The target is a bacterial DUF924 domain-containing protein, possibly a single domain of a longer chain. The binder is an 87-residue helical minibinder.

Target sequence: MADPVEVLDFWLGEVGPAGWYAGGDELDAEVRQRFAEAWQAALGGGLEHWVEGTVATLAYIVLTDQMPRNMFRGTAEAFASDPLALAAARAALAAGWDMNAPEPERQFFYMPFEHSENAEDQALAVQLMTERLASDPEMALHARAHQAIIARFGRFPSRNDALGRETTPDEAVFLAEGGYGAVVRSLGG

Starting binder: DDDDDDEDDAEIMRLFRKAFALLRESRKAGAKKPSEEFLETVKELLRLFKKRIKRHGPLPPGDEFLNYLKRRVLEIVEKEIEARKKQ

Folding the sequences together gives this model.
Amino acid sequence: MADPVEVLDFWLGEVGPAGWYAGGDELDAEVRQRFAEAWQAALGGGLEHWVEGTVATLAYIVLTDQMPRNMFRGTAEAFASDPLALAAARAALAAGWDMNAPEPERQFFYMPFEHSENAEDQALAVQLMTERLASDPEMALHARAHQAIIARFGRFPSRNDALGRETTPDEAVFLAEGGYGAVVRSLGG
Amino acid sequence: DDDDDDEDDAEIMRLFRKAFALLRESRKAGAKKPSEEFLETVKELLRLFKKRIKRHGPLPPGDEFLNYLKRRVLEIVEKEIEARKKQ
């Protein structure tokens, strides 16, 4: 089973910024092969001891927030550990662990808030991305895009099929008009 | 100076990623010893860590992430040396 160092070596070293948002079948398959067992352990409550200090907590958040989105693309499992990632991110903020990581890696401490369907978490994500990721203003732009969607619908309509949620007519129009991408364009460009 | 540290730290991250990419390529190709480019990459990483330590003294606990990177570079080198000896 992978440990925190293996998670970070892979995500920060092997994948890096070029791969964090690119996606792809090869990457998804490799994440599944190497980290699915660790993810199952986390989901079962077995990795709480990782939430300690900057390095191990960052690895836990990557494992529970980022990697499921690669491993389980298009299914409910992609979001199943989001509450665990959110709890770890709150612990990191309370302890100040996020500030020991440099940009751009620091962003992953804040992604669980950006992924939350809770409006207060969204507001916190916008604040953190603006204030603590200042070297990359696009981070705050994307956080505001997420916030706008939650402010409008109370949830992310792009997740409805994966979660078995019925899409409302307003959400269907939103998705047909370009969804998240259209929001980003309207705010930045 | 904080600006020099930021530039060096950014270069450390770039070279860290490069080292992993080179290892991945070598393993896919079945290579039995480190490439020359990998060794040069590691040498520059170690130089930047040494430069930072010489400028500021030992990395404090608050540089937890940089200490992680330094440990990982050294452990990767040790593993590659040990793996090559078994061949």

The site is mostly helical. It includes an acidic stretch of the target (D9, E14, E26, E30), an exposed glycine (G13) and a largely nonpolar patch (L12, V55, A101, P102) near E105. The starting design met it with its first and third helices. Nothing here was measured in the laboratory: all structures and effects on binding are computational predictions. Edits always refer to binder residues.

## Mutant 1: F16L/R17W/G62S

The calculation disfavored F16L/R17W/G62S relative to the starting design, and no reliable complex emerged. In the binder's first helix, F16 had covered target G13, and R17 had formed a salt bridge with target E105; loop residue G62 only grazed the target. Shrinking the ring and removing the charge could both have hurt.

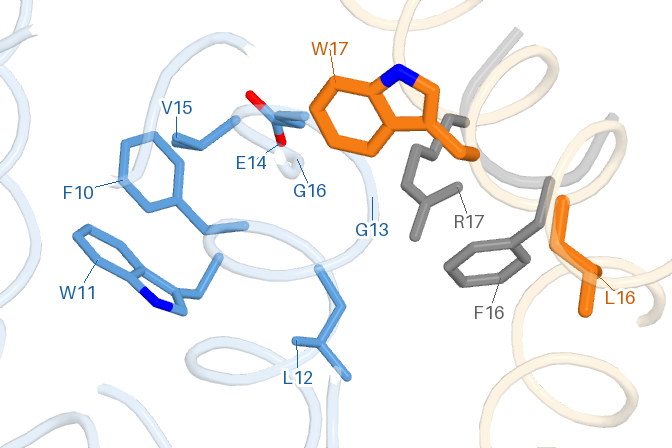
R17W and F16L overlaid on the earlier pose near target L12, G13 and E14, with old side chains gray, new ones orange and target residues blue. Only one of the repeated predictions is pictured each time, with dashes for its possible hydrogen bonds; the description keeps to bonds found in a majority of the models.

## Mutant 2: F20R/R24Y/G62Y

With F20R/R24Y/G62Y, predicted binding was reduced. Binder F20 had rested against target D9, G13 and E14, while R24 paired with target E14 and E30. Tyrosine cannot replace those salt bridges, but without a dependable pose no single edit could be blamed.

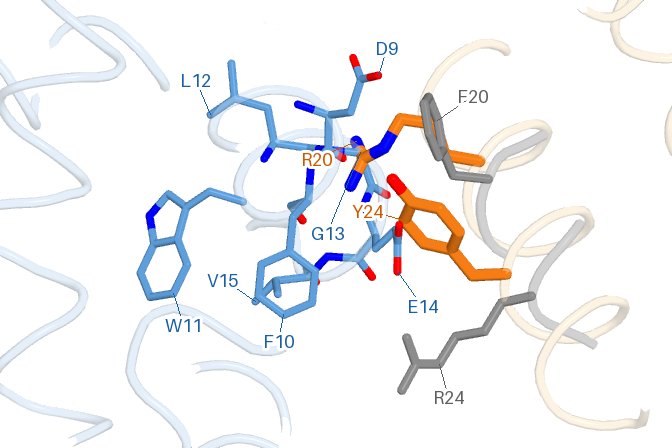
F20R and R24Y overlaid on the earlier pose near target D9, G13 and E14.

## Mutant 3: F16L/F65L

F16L/F65L was disfavored by the calculation, which could not place the binder with confidence. F65, in the binder's third helix, had lain against target L12, A101, P102 and E105. Leucine is hydrophobic too, but it is smaller and lacks a flat face, so either edit may have left a gap.

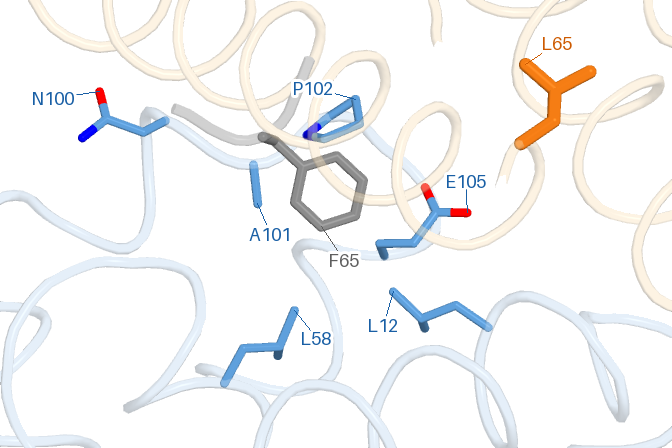
F65L overlaid on the earlier pose near target L12, A101 and P102.

## Mutant 4: M13L/R17W/F20G

Predicted binding fell with M13L/R17W/F20G, and the pose became uncertain. Binder M13 and R17 had both touched target E105, and F20 had covered target G13 and E14. As in mutant 1, the salt bridge from R17 was a possible loss, though its effect was not isolated.

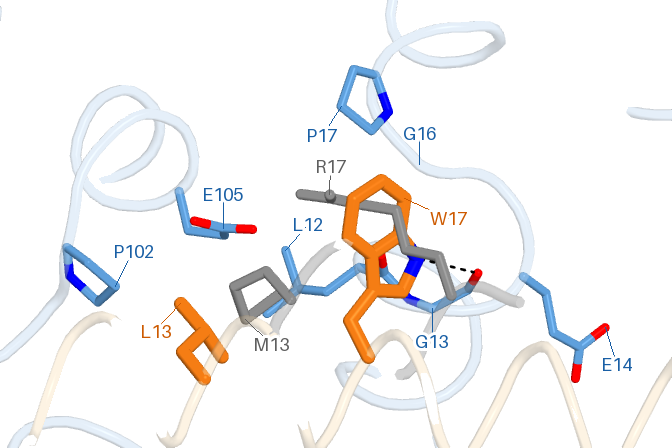
R17W and M13L near target G13, P17 and E105.

## Mutant 5: P34F/L59N/G62W

P34F/L59N/G62W left predicted binding essentially unchanged. All three edits were in binder loops, and only W62 engaged the target, lying against N100, A101 and P102 where glycine had just brushed N100. Binder M13 also reached target P102, but R24 lost its salt bridge to target E14. More contact brought no net gain, and the starting design stayed.

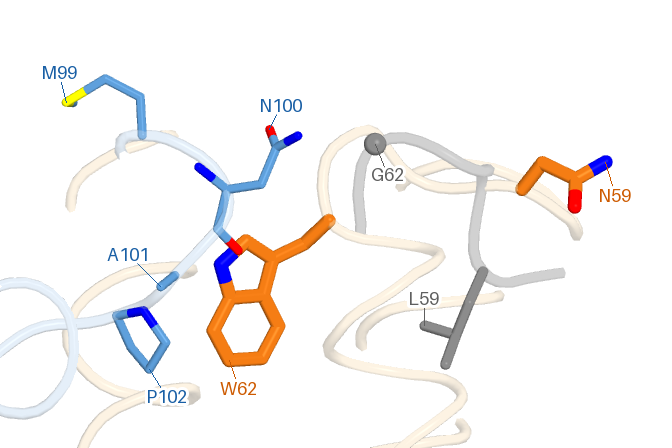
G62W and L59N near target N100, A101 and P102.

## Mutant 6: D9E/F20G/L23R

The calculation strongly favored D9E/F20G/L23R. Binder position 9 stayed out of the interface, and G20 kept only a trace of the phenylalanine's contacts. Binder L23 had made no lasting contact, whereas R23 formed a salt bridge with target E14. Binder R27 paired with E14 too, despite approaching the target's positive R34, and R24 traded its E14 salt bridge for packing.

Removing the ring plausibly let the arginines gather around this glutamate. F20G had also appeared in the disfavored mutant 4, so the credit belonged to the combination. This became the best design so far.

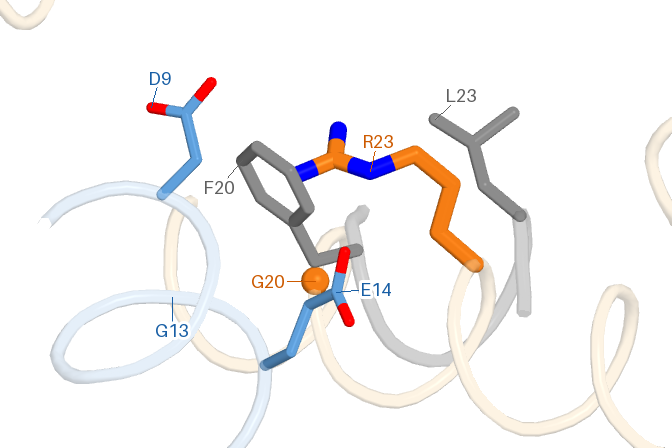
F20G and L23R near target D9, G13 and E14.

## Mutant 7: E7A/A21R/F65I

E7A/A21R/F65I sharply reduced predicted binding and gave no trustworthy pose. Binder E7 had been outside the interface, A21 had skimmed target G13 and E14, and F65 had contacted target L12 and P102. Branched isoleucine may fit that patch poorly, although a long arginine at 21 could also have crowded the interface.

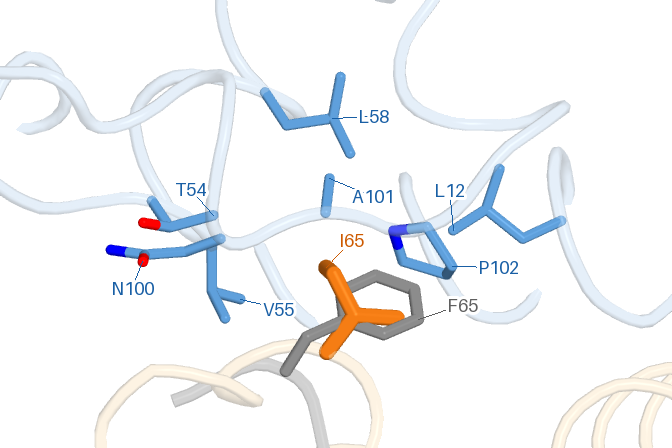
F65I near target L12, A101 and P102.

## Mutant 8: F16W/L46K/L66F

Predicted binding was improved by F16W/L46K/L66F. Binder W16 covered target G13 as phenylalanine had; glycine leaves the helix backbone exposed, which may suit a broad, flat ring. Binder F66 reached target P102, which leucine had not, while position 46 in the second helix stayed clear of the target. Either ring might have helped. All three edits were carried forward.

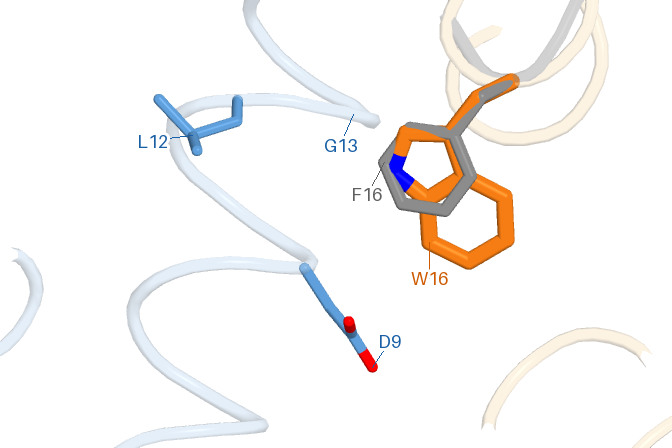
F16W near target D9, L12 and G13.

## Mutant 9: H56K/F65I

H56K/F65I was strongly disfavored by the calculation, and the binder's placement was unreliable. H56, in its second helix, had not engaged the target. Suspicion therefore fell on losing the F65 ring from target L12, A101 and P102.

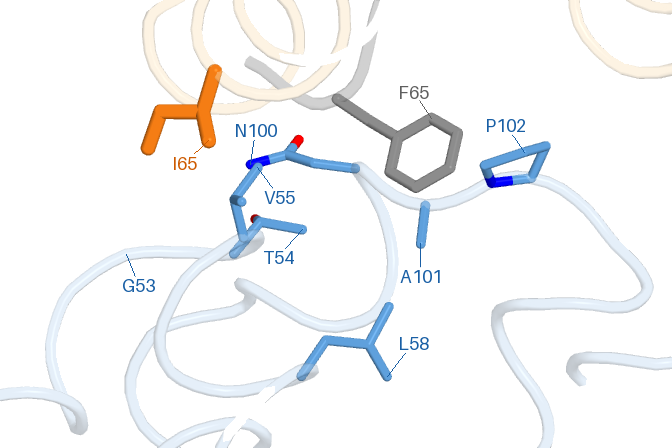
F65I overlaid on the earlier pose near target V55, A101 and P102.

## Mutant 10: M13L/F65I

For M13L/F65I, predicted binding dropped steeply, and no convincing complex was found. Binder M13 by now only grazed target P102 and E105, so the more extensive packing of F65 seemed the greater loss.

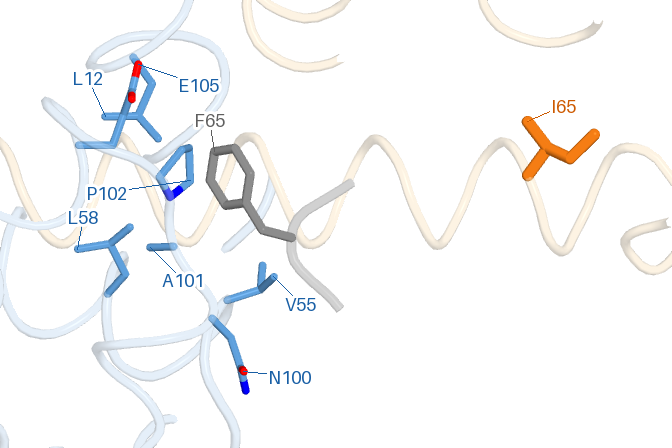
F65I overlaid on the earlier pose near target L12, A101 and P102.

## Mutant 11: M13L/K70R

The calculation was about neutral on M13L/K70R. Binder L13 settled against target P102, and position 70 in the third helix remained outside the interface. Neither edit was kept, but the tolerance of M13L here pointed to F65I as the problem in mutant 10.

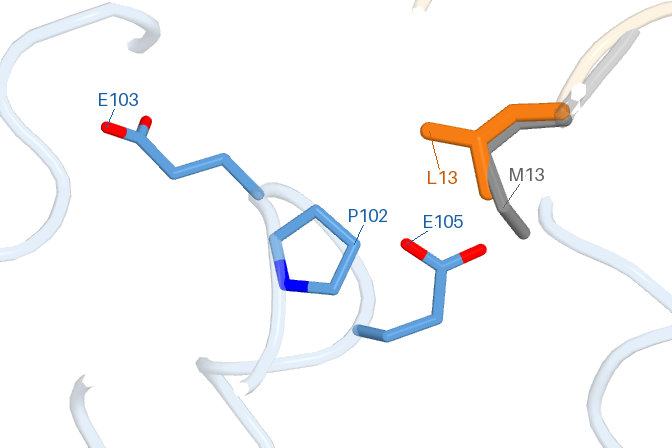
M13L near target P102 and E105.

## Mutant 12: K43A/L59N

K43A/L59N was favored by the calculation. Neither binder position, 43 in the second helix or 59 in a loop, had a persistent target contact before or after. The salt bridge from binder R23 to target E14, which had evidently lapsed, reappeared. An indirect effect on the binder's shape is possible, but the contacts did not establish a cause. This became the best design so far.

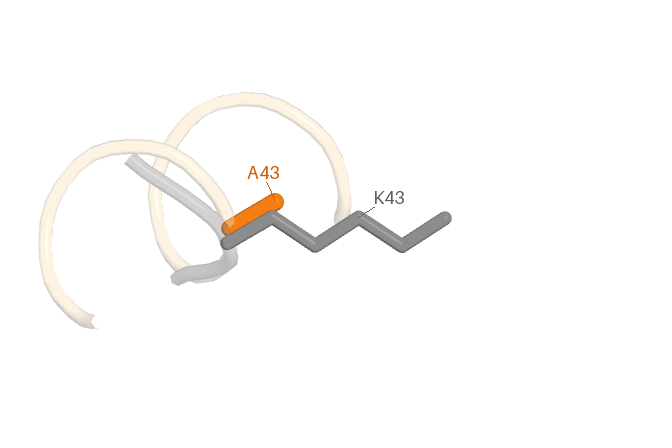
K43A, with no target residue near enough to be drawn.

## Mutant 13: E7A/M13L/F65I

Predicted binding was greatly reduced with E7A/M13L/F65I, leaving the pose unresolved. Binder E7 had been away from the target and M13 at the fringe of the site. F65, against target L12, A101 and P102, was again the likeliest loss.

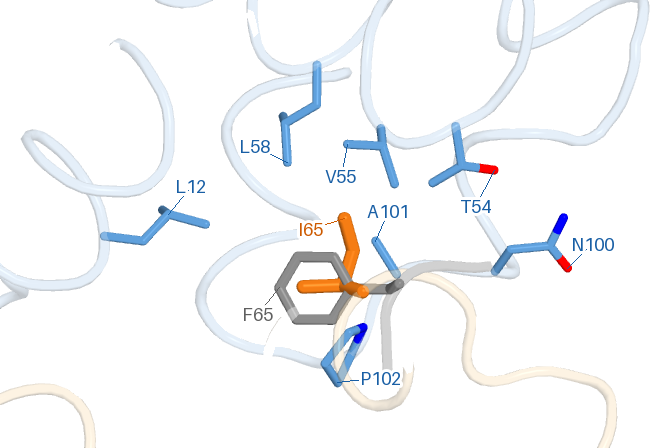
F65I near target L12, V55 and P102.

## Mutant 14: A10K/M13L/F65I

The calculation heavily disfavored A10K/M13L/F65I and found no credible docking arrangement. Binder A10, in the first helix, had not engaged the target. A lysine there did not rescue the pair of edits from mutant 10.

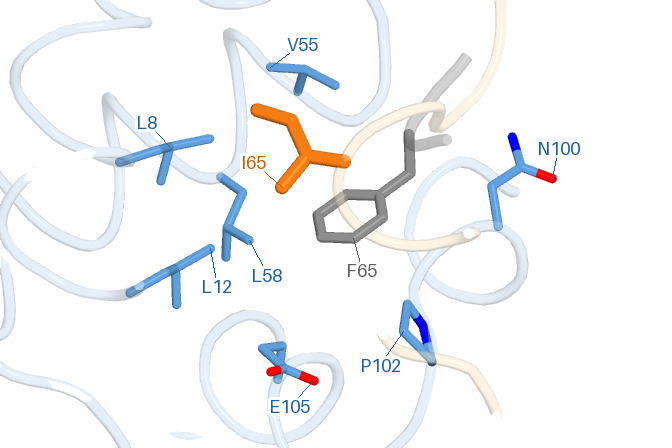
F65I near target L8, L12 and P102.

## Mutant 15: K33P/F65I

K33P/F65I caused a large fall in predicted binding. Binder loop position 33 stayed clear of the target. I65 touched target A101, P102 and T54 but no longer L12. Its neighbor E64 lost both packing and a backbone hydrogen bond with target V55, while binder M13 gained contact with target E105. This suggested that isoleucine could not span the patch and unsettled the adjacent contacts.

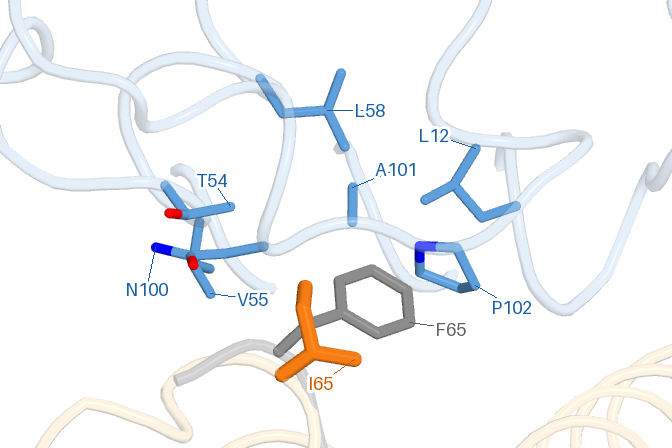
F65I near target L12, T54, A101 and P102.

## Mutant 16: R27H/E64A/F65Y

With R27H/E64A/F65Y, predicted binding was much reduced. Binder H27, shorter than arginine and mostly uncharged, lost the salt bridges to target E14 and E30. A64 could not make glutamate's hydrogen bonds to the backbone of target T54 and V55. Y65 kept target L12 and P102, lost A101 and gained a hydrogen bond to E105. With so much lost elsewhere, tyrosine itself could not be judged.

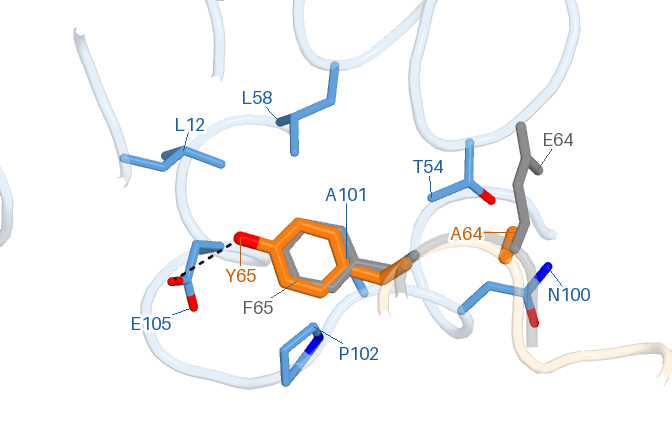
F65Y and E64A near target L12, T54, P102 and E105.

## Mutant 17: G62L/E64Q/R72K

G62L/E64Q/R72K was strongly disfavored by the calculation, and no firm pose remained. Binder E64 had accepted backbone hydrogen bonds from target T54 and V55, which neutral glutamine would probably do less well. R72, in the third helix, had contacted target V5 and paired with D9; lysine keeps the charge but has less reach. Since position 62 had tolerated tryptophan in mutant 5, these two conservative edits were the stronger suspects.

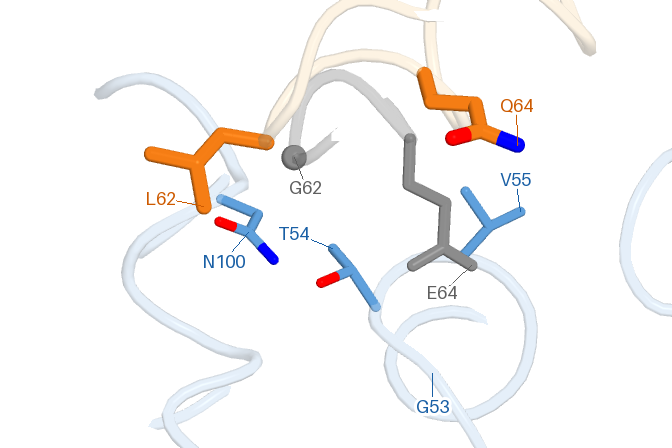
E64Q and G62L overlaid on the earlier pose near target T54, V55 and N100.

## Mutant 18: R14E/W16F/R17W

Predicted binding declined sharply for R14E/W16F/R17W. Binder position 14 stayed outside the interface, and F16 touched target L12 as well as G13. W17 lay against target P17 and P104, with a hydrogen bond to E105 replacing the salt bridge. Binder M13, F65 and F66 gained packing, but R23 and R27 lost salt bridges to target E14 and E30, respectively, and Y68 left target V5. Making the helix less positive probably suited this acidic surface poorly, whatever packing was added.

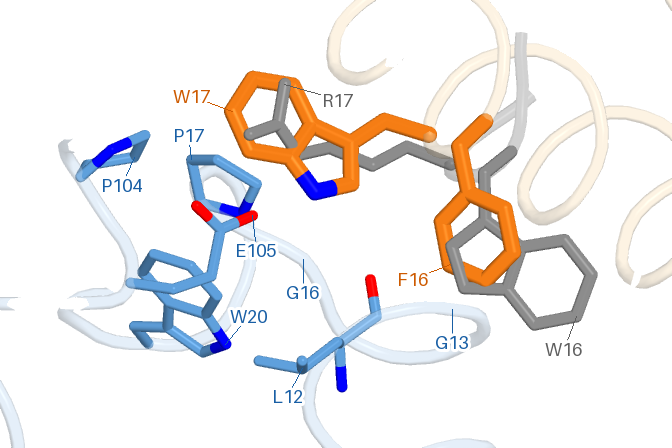
R17W and W16F near target G13, P17 and E105.

## What the target wants from a binder

The best design overall was mutant 12, carrying D9E/F16W/F20G/L23R/K43A/L46K/L59N/L66F. Its predicted binding was far better than that of the start, and its interface was modelled with confidence.

Final binder: DDDDDDEDEAEIMRLWRKAGALRRESRKAGAKKPSEEFLETVAELKRLFKKRIKRHGPNPPGDEFFNYLKRRVLEIVEKEIEARKKQ

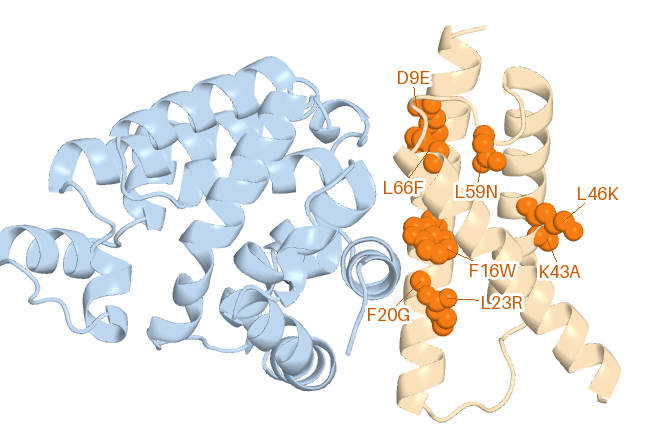
The final complex, with the target pale blue, the binder pale orange and side chains that differ from the start as orange spheres.

On the binder's first helix, the predictions favor long, positive side chains: R17 for target E105, R23 and R27 for E14, R24 and R27 for E30, and K28 for E26. They also favor a broad ring at binder position 16 over target G13, and glycine at 20 when accompanied by R23.

On the third helix, they favor keeping F65 against target L12, A101 and P102, and E64 at the backbone of target T54 and V55. Binder Y68, never edited, lay against target V5, L8 and V55 and hydrogen-bonded to D9, which also paired with binder R72.

The predictions argue most consistently against aliphatic replacements for F65. They also caution against removing the charge at binder positions 17, 24, 27 or 64, although every such edit came with others. Added contacts alone were a poor guide: the calculation favored designs that kept both the ring packing and the charge pairing.